Engineer: The target is a tail terminator protein, or possibly one domain of it: MLYDIVAYLTVHLSDPRWAGVDVAEDIDALAARAGQVDSGTAIIMPWNETGRPQALMGGGFRQKVDVQFVVGTVVRLYDGMMGAERAMAFDAYRSDIEAALAGVVIPGFFEPCELVGGETSPISTGVSIYAQTWATARFLTGA

The starting binder is a nanobody: DVQLQASGGGSVQAGGSLRLSCVASQNVSDFIGLGWYRQVPGSQRERVALIDDDDGDYAGSVEGRFTISRDNAKNSIYLQMNNLKPEDSAVYYCRAQGLNGYWGQGTQVTVSS

Folding the sequences together gives this model.
Amino acid sequence: MLYDIVAYLTVHLSDPRWAGVDVAEDIDALAARAGQVDSGTAIIMPWNETGRPQALMGGGFRQKVDVQFVVGTVVRLYDGMMGAERAMAFDAYRSDIEAALAGVVIPGFFEPCELVGGETSPISTGVSIYAQTWATARFLTGA
Amino acid sequence: DVQLQASGGGSVQAGGSLRLSCVASQNVSDFIGLGWYRQVPGSQRERVALIDDDDGDYAGSVEGRFTISRDNAKNSIYLQMNNLKPEDSAVYYCRAQGLNGYWGQGTQVTVSS
């Protein structure tokens, strides 16, 4: 769930360079939020959930759900910043996210997080986001 | 909307102490985490301390000298700053982390040698 991801990253993105964690509900909200927050803010967005068919061979309902979420890091750039400086700013944030998530089972989930992909996108003048999509899984159980 | 009011900044000589306070407009127990941040002009804001239950997490530069705490009855969080150094001079901000983050206004801390 979204709360579990936010709680985990709030603690584990511990380097002072991080300004905090925020959430967005969709791509438009992500872009709007990126324009409002400080550099070094991680914005978490739900992306996709896919239920797997349950192969029942015994008691109790238990359905695996594949979960994807986006971690978008806001970087504010200035006109005098050179391309190498821009790339290194993203490298530090990207490295921290990968160290926090790769192979980790977030409490509330069942599988290690795996990187699906990443991309950089300009949002407005001087503001860019580096977005990574991560995959994990959770279970639905009977009530 | 969550409102946060920070206070307790001021001027102090190196080796001195200050206690920052931040009062929230709603129960501080409703947040995932509560923190103190600081910013020196020309630099990005940096996290100094975070408390998520009763456990504090600190930046390496302040560990052993600063203590974050909360008082749920007063809807307040605190930063006790001991053995202050000139490098600790900054504007200090409190932050409450729910699903989104909320910031207080800054309070200036100045440490003279």
């Amino acid at each position: 769930m979204l709360y579990d991801i936010v709680a985990y990253l709030t603690v584990h993105l511990s380097d002072p360079r991080w300004a905090g964690v925020d959430v967005a509900e969709d791509i438009d909200a992500l872009a709007a939020r990126a324009g409002q927050v400080d550099s070094g803010t991680a914005i978490i967005m739900p992306w996709n959930e896919t239920g797997r068919p349950q192969a029942l061979m015994g008691g109790g309902f238990r359905q695996k759900v594949d979960v994807q979420f986006v971690v978008g890091t806001v970087v504010r750039l200035y006109d005098g910043m050179m391309g190498a400086e821009r790339a290194m700013a993203f490298d530090a944030y990207r490295s921290d996210i990968e160290a926090a998530l790769a192979g980790v089972v977030i409490p509330g989930f069942f599988e290690p997080c795996e990187l699906v992909g990443g991309e950089t996108s300009p949002i407005s003048t001087g503001v860019s986001i580096y977005a990574q999509t991560w995959a994990t899984a959770r279970f639905l159980t009977g009530a | 909307d969550v409102q946060l009011q920070a206070s307790g900044g001021g001027s102090v000589q190196a080796g001195g102490s200050l206690r920052l306070s931040c009062v929230a407009s709603q129960n501080v127990s409703d947040f995932i985490g509560l923190g103190w941040y600081r910013q020196v002009p020309g630099s990005q804001r940096e996290r100094v301390a975070l408390i998520d239950d009763d456990d504090g997490d600190y930046a390496g530069s302040v560990e052993g000298r600063f203590t974050i705490s909360r008082d749920n009855a007063k809807n307040s969080i605190y930063l006790q700053m001991n053995n202050l150094k000139p490098e600790d001079s900054a504007v200090y901000y409190c932050r409450a982390q729910g699903l989104n983050g909320y910031w207080g206004q800054g309070t200036q801390v100045t440490v003279s040698s």

With each chain numbered sequentially, not by an antibody scheme, how does it sit?

Analyst: Every structure and outcome here is computed, with nothing measured experimentally. The binder's Ile32 in CDR1, Leu50 in CDR2, and Gln97 and Leu99 in CDR3 lie against a target helix carrying Tyr3, Val6, Ala7, Thr10 and Val11. CDR3 also hydrogen-bonds along the target strand from Val21 to Val23. Framework residues reach the target's loops, where the binder's Arg45 forms a salt bridge with Asp38.

Engineer: Does the mutation Ile32Thr leave binding unchanged?

Analyst: No, predicted binding goes down. Ile32 rests on the target's Tyr3, Val6 and Ala7, and with threonine the complex has no reliable placement. A smaller, polar side chain probably fits this hydrophobic patch less well.

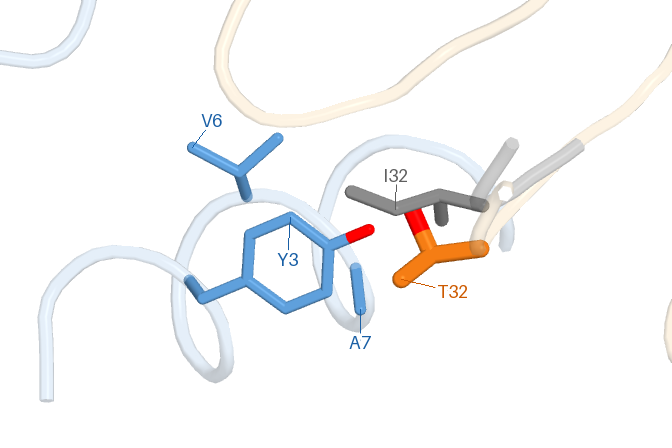
Ile32Thr beside the target's Tyr3, Val6 and Ala7, with the old side chain gray, the new one orange and target residues blue. Each close-up shows one of several predicted models, with close polar atoms joined by dashes; the text counts only contacts that most of the models share.

Engineer: Is Asn100Tyr tolerated without loss of affinity?

Analyst: No, predicted affinity is lost. Asn100 in CDR3 hydrogen-bonds to the backbone of the target's Val23, whereas the variant's docking is uncertain. A bulky ring may be awkward against the strand.

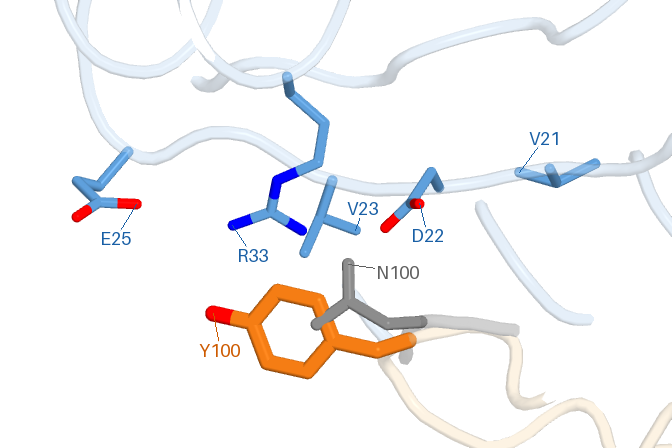
Asn100Tyr with the target's Val21, Asp22, Val23, Glu25 and Arg33.

Engineer: Can I order Gly101Asp without worrying about losing binding?

Analyst: No, binding is expected to drop. The backbone of Gly101 in CDR3 hydrogen-bonds to the target's Asp22, and no dependable pose emerges with aspartate. There may be little room for a side chain, and this one also brings like charges together.

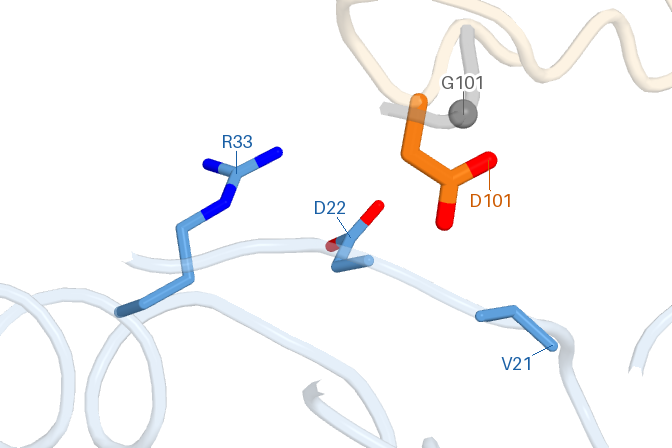
Gly101Asp laid onto the parent pose, with the target's Val21, Asp22 and Arg33.

Engineer: Is Gly101Tyr a stronger or weaker binder than the parent sequence?

Analyst: Weaker, by prediction. Glycine's bond to the target's Asp22 again gives way to an uncertain complex. Tyrosine is neutral, which suggests that space or glycine's backbone flexibility matters beyond charge.

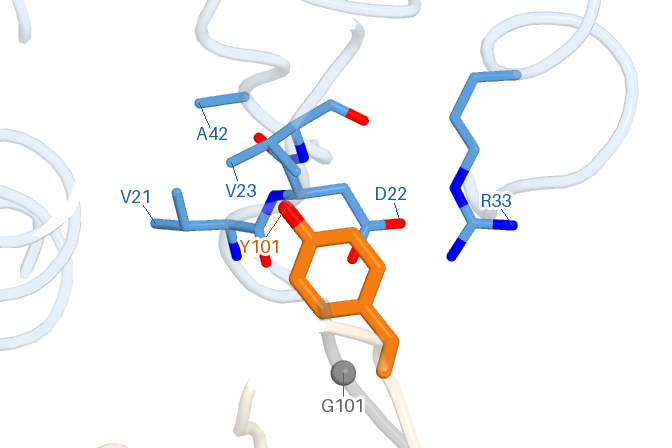
Gly101Tyr laid onto the parent pose, with the target's Val21, Asp22, Val23 and Arg33.

Engineer: Should I prioritize Leu99Tyr when choosing which binders to make?

Analyst: No, predicted binding falls. Leu99 nestles against the target's Tyr3, Val6 and Val23, between helix and strand. The tyrosine variant cannot be placed confidently, perhaps because a long, flat ring is the wrong shape there.

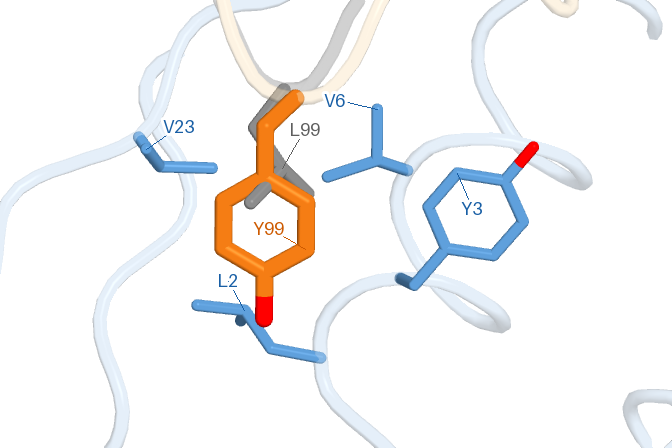
Leu99Tyr with the target's Leu2, Tyr3, Val6 and Val23.

Engineer: Do Gly98Asp and Gly101His together leave binding unchanged?

Analyst: No, computed binding goes down. In the parent's CDR3, Gly98 grazes the target's Val6 and Gly101 bonds to its Asp22. The double mutant has no trustworthy pose, and either mutation could be responsible.

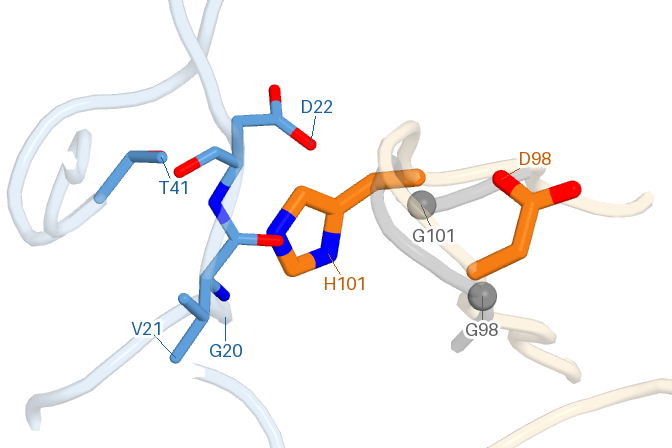
Gly98Asp and Gly101His laid onto the parent pose, with the target's Gly20, Val21, Asp22 and Thr41.

Engineer: Is Gly98Leu tolerated without loss of affinity?

Analyst: No, modelled affinity declines. Glycine only brushes the target's Val6, yet leucine leaves the docking unresolved. So faint a contact explains little, but CDR3 may need glycine to take its shape.

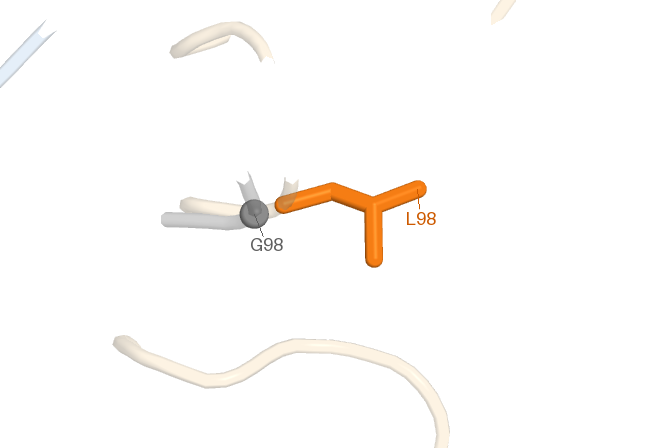
Gly98Leu laid onto the parent pose, with no target residue close enough to draw.

Engineer: Can I order Asp52Tyr without worrying about losing binding?

Analyst: Yes, binding is predicted to improve. Asp52 in CDR2 hardly reaches the target's Val11, while tyrosine packs against it. An aromatic ring is plausibly a better neighbor for valine than a carboxylate. This mutation joins the parent sequence.

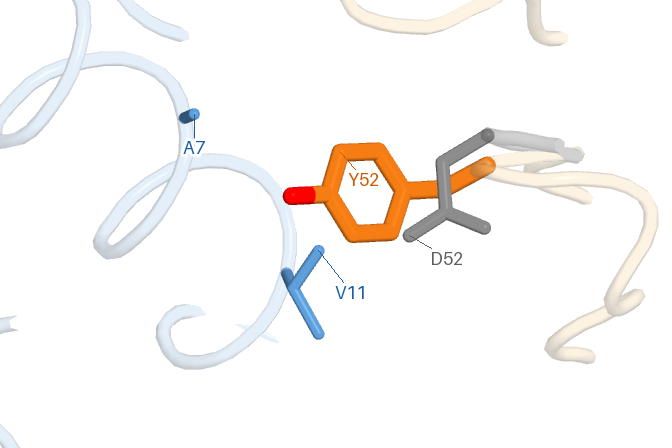
Asp52Tyr with the target's Ala7 and Val11.

Engineer: Is the variant with Gly56Ala and Asp57Lys stronger or weaker than that parent?

Analyst: Stronger in the prediction, and both CDR2 mutations carry forward. Position 56 has no stable target contact before or after. Asp57 skims the target's Val11 and Ser14, whereas Lys57 hydrogen-bonds to the Val11 backbone. Lysine's long reach and amino group suit a backbone carbonyl, but this trial cannot divide the credit.

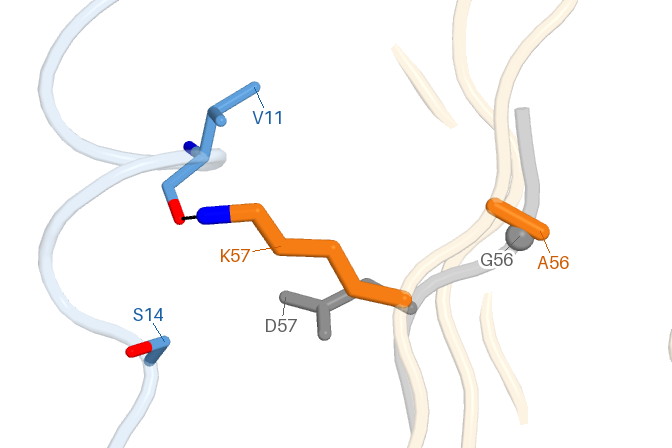
Gly56Ala and Asp57Lys with the target's Val11 and Ser14.

Engineer: Should I prioritize Gly33Ala?

Analyst: Yes, predicted binding rises, so it enters the parent sequence. Gly33 in CDR1 makes no lasting contact, and alanine just touches the target's Thr10. Elsewhere, the binder's Arg95 gains a hydrogen bond to the backbone of the target's Ala19, and its Trp103 now leans on that alanine. The added methyl may help settle the binder as a whole.

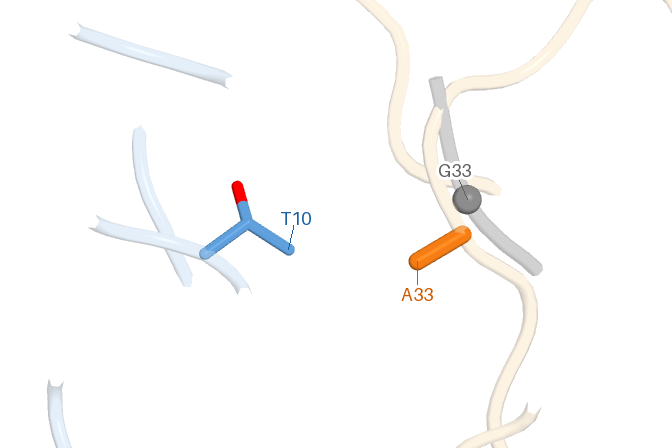
Gly33Ala with the target's Thr10.

Engineer: Does Arg95Tyr leave binding unchanged?

Analyst: No, modelled binding goes down. Arg95 in CDR3 hydrogen-bonds to the target backbone at Ala19 and Val21 and forms a salt bridge with Asp22. Tyrosine merely grazes Ala19, Gly20 and Val21. The binder's Tyr37 also loses its hydrogen bond to Ala19, and Leu99 its packing on Val6. Arginine's positive charge and hydrogen-bond donors seem hard to replace here.

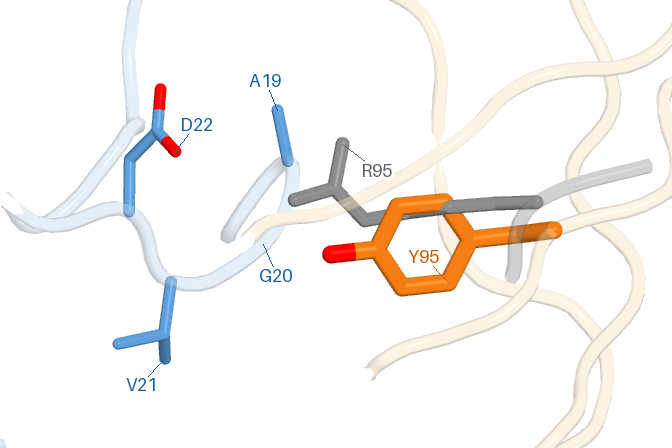
Arg95Tyr with the target's Ala19, Gly20, Val21 and Asp22.

Engineer: Is Leu34Phe tolerated without loss of affinity?

Analyst: Yes, and predicted affinity even improves, so the parent sequence takes it up. Neither side chain at this CDR1 position keeps contact with the target, but the binder's Arg95 gains packing against the target's Ala19 and Gly20. The effect is presumably indirect, perhaps through altered packing within the nanobody.

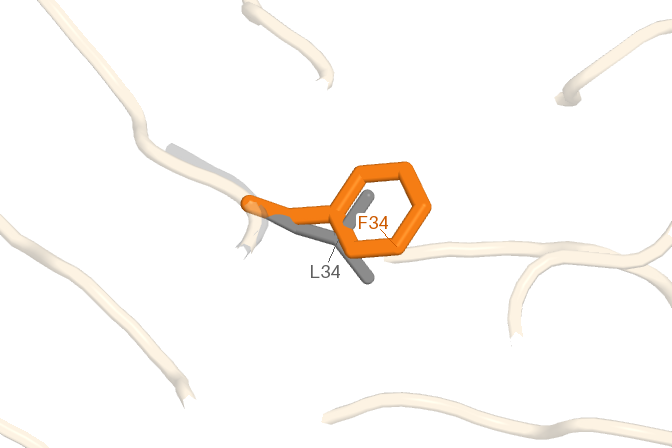
Leu34Phe, with no target residue near enough to draw.

Engineer: Can I order Leu50His with Gly101Asp without worrying about losing binding?

Analyst: No, binding is expected to drop sharply. Leu50 sits on the target's Thr10 and Gly101 bonds to its Asp22, while the variant has no convincing pose. Gly101Asp is already unfavorable alone in an earlier parent, so histidine's share is unknown.

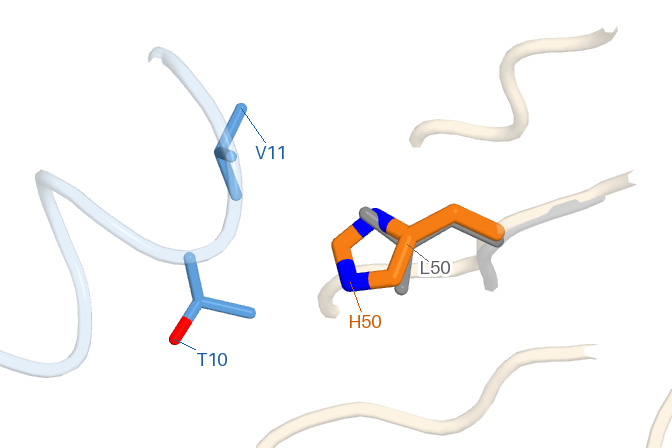
Leu50His in the variant laid onto the parent pose, with the target's Thr10 and Val11.

Engineer: Is Ile32Trp stronger or weaker than the parent sequence?

Analyst: Much weaker, as computed. Isoleucine's packing on the target's Tyr3, Val6 and Ala7 gives way to uncertain docking. With threonine also unfavorable, the patch appears to want a hydrophobic side chain of about isoleucine's size.

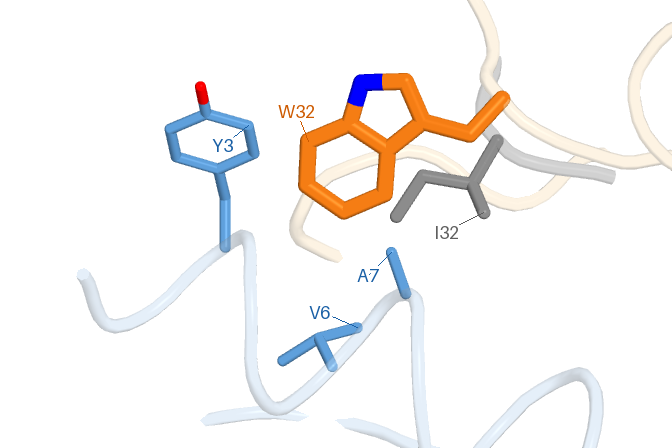
Ile32Trp with the target's Tyr3, Val6 and Ala7.

Engineer: Should I prioritize Tyr52Val with Ala56Pro?

Analyst: No, predicted binding falls steeply. Val52 still packs on the target's Val11, and position 56 still has no regular contact. However, the binder's Lys57 loses its bond to the Val11 backbone, Glu46 leaves the target's Pro16, and Arg47 trades a bond to the target backbone at Thr10 for one at Ser14. Proline may distort CDR2, or the smaller valine may let the binder shift; the trial cannot distinguish these.

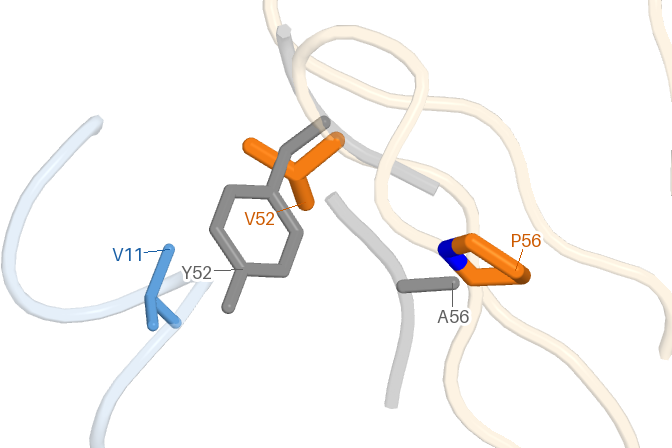
Tyr52Val and Ala56Pro with the target's Val11.

Engineer: Does Leu99Val leave binding unchanged?

Analyst: No, computed binding goes down a long way. Leucine spans the target's Tyr3, Val6 and Val23, but valine keeps only Val23. The binder's Arg95 and Trp103 also lose their packing around the target's Ala19. Valine seems too short to bridge helix and strand.

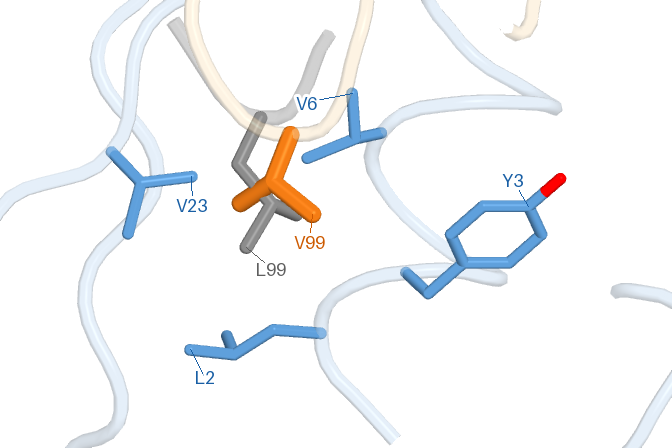
Leu99Val with the target's Leu2, Tyr3, Val6 and Val23.

Engineer: Is Gln97Ile tolerated without loss of affinity?

Analyst: No, the predicted loss is large. Gln97 lies against the target's Thr10 and Val21 and hydrogen-bonds to the Val21 backbone. With isoleucine, no pose is reliable. Its branched hydrocarbon cannot replace the amide's hydrogen bonding, which may explain the loss.

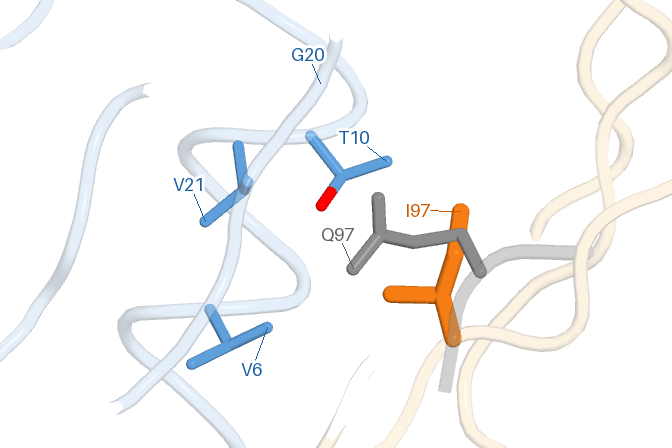
Gln97Ile with the target's Val6, Thr10, Gly20 and Val21.

Engineer: Can I order Leu99Arg without worrying about losing binding?

Analyst: No, binding is expected to drop. Leucine's packing on the target's Tyr3, Val6 and Val23 becomes glancing contact with those residues and with Leu2, Val21 and Asp22. Like tyrosine and valine, the flexible, charged arginine apparently cannot match leucine's fit in this hydrophobic spot.

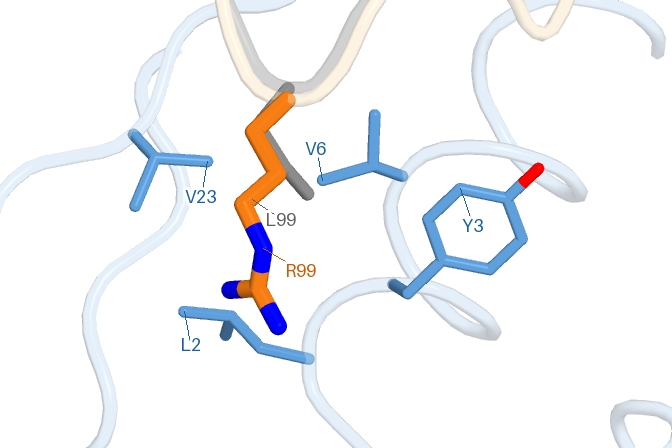
Leu99Arg with the target's Leu2, Tyr3, Val6 and Val23.

Engineer: Which design comes out best overall?

Analyst: The one carrying Gly33Ala, Leu34Phe, Asp52Tyr, Gly56Ala and Asp57Lys. It is predicted to bind far better than the start, with a confidently modelled interface.

Its sequence is: DVQLQASGGGSVQAGGSLRLSCVASQNVSDFIAFGWYRQVPGSQRERVALIYDDDAKYAGSVEGRFTISRDNAKNSIYLQMNNLKPEDSAVYYCRAQGLNGYWGQGTQVTVSS

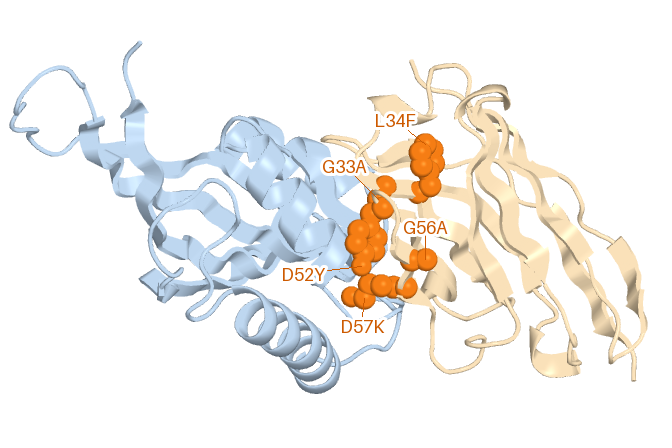
The whole final complex, with the target pale blue, the binder pale orange and the side chains that differ from the start as orange spheres.

Engineer: What does this target want from a binder?

Analyst: The predictions favor medium-sized aliphatic side chains, the binder's Ile32 and Leu99, on the target patch around Tyr3 and Val6. Along the target's Ala19 to Val23, they favor polar partners: Arg95 for backbone bonds and the salt bridge to Asp22, and the amides of Gln97 and Asn100. The binder's Gly98 and Gly101 are best left without side chains. Framework contacts from Tyr37 and Gln44 through Arg47 remain in the final interface, though no trial mutates them.

The predicted gains come from around that core: Tyr52 against the target's Val11, Lys57 reaching its backbone with Ala56 alongside, and Ala33 and Phe34, which probably act indirectly. The predictions argue against resizing or adding polarity at binder positions 32 and 99, removing hydrogen-bonding groups at 95 and 97, adding bulk at 98, 100 or 101, and combining Val52 with Pro56.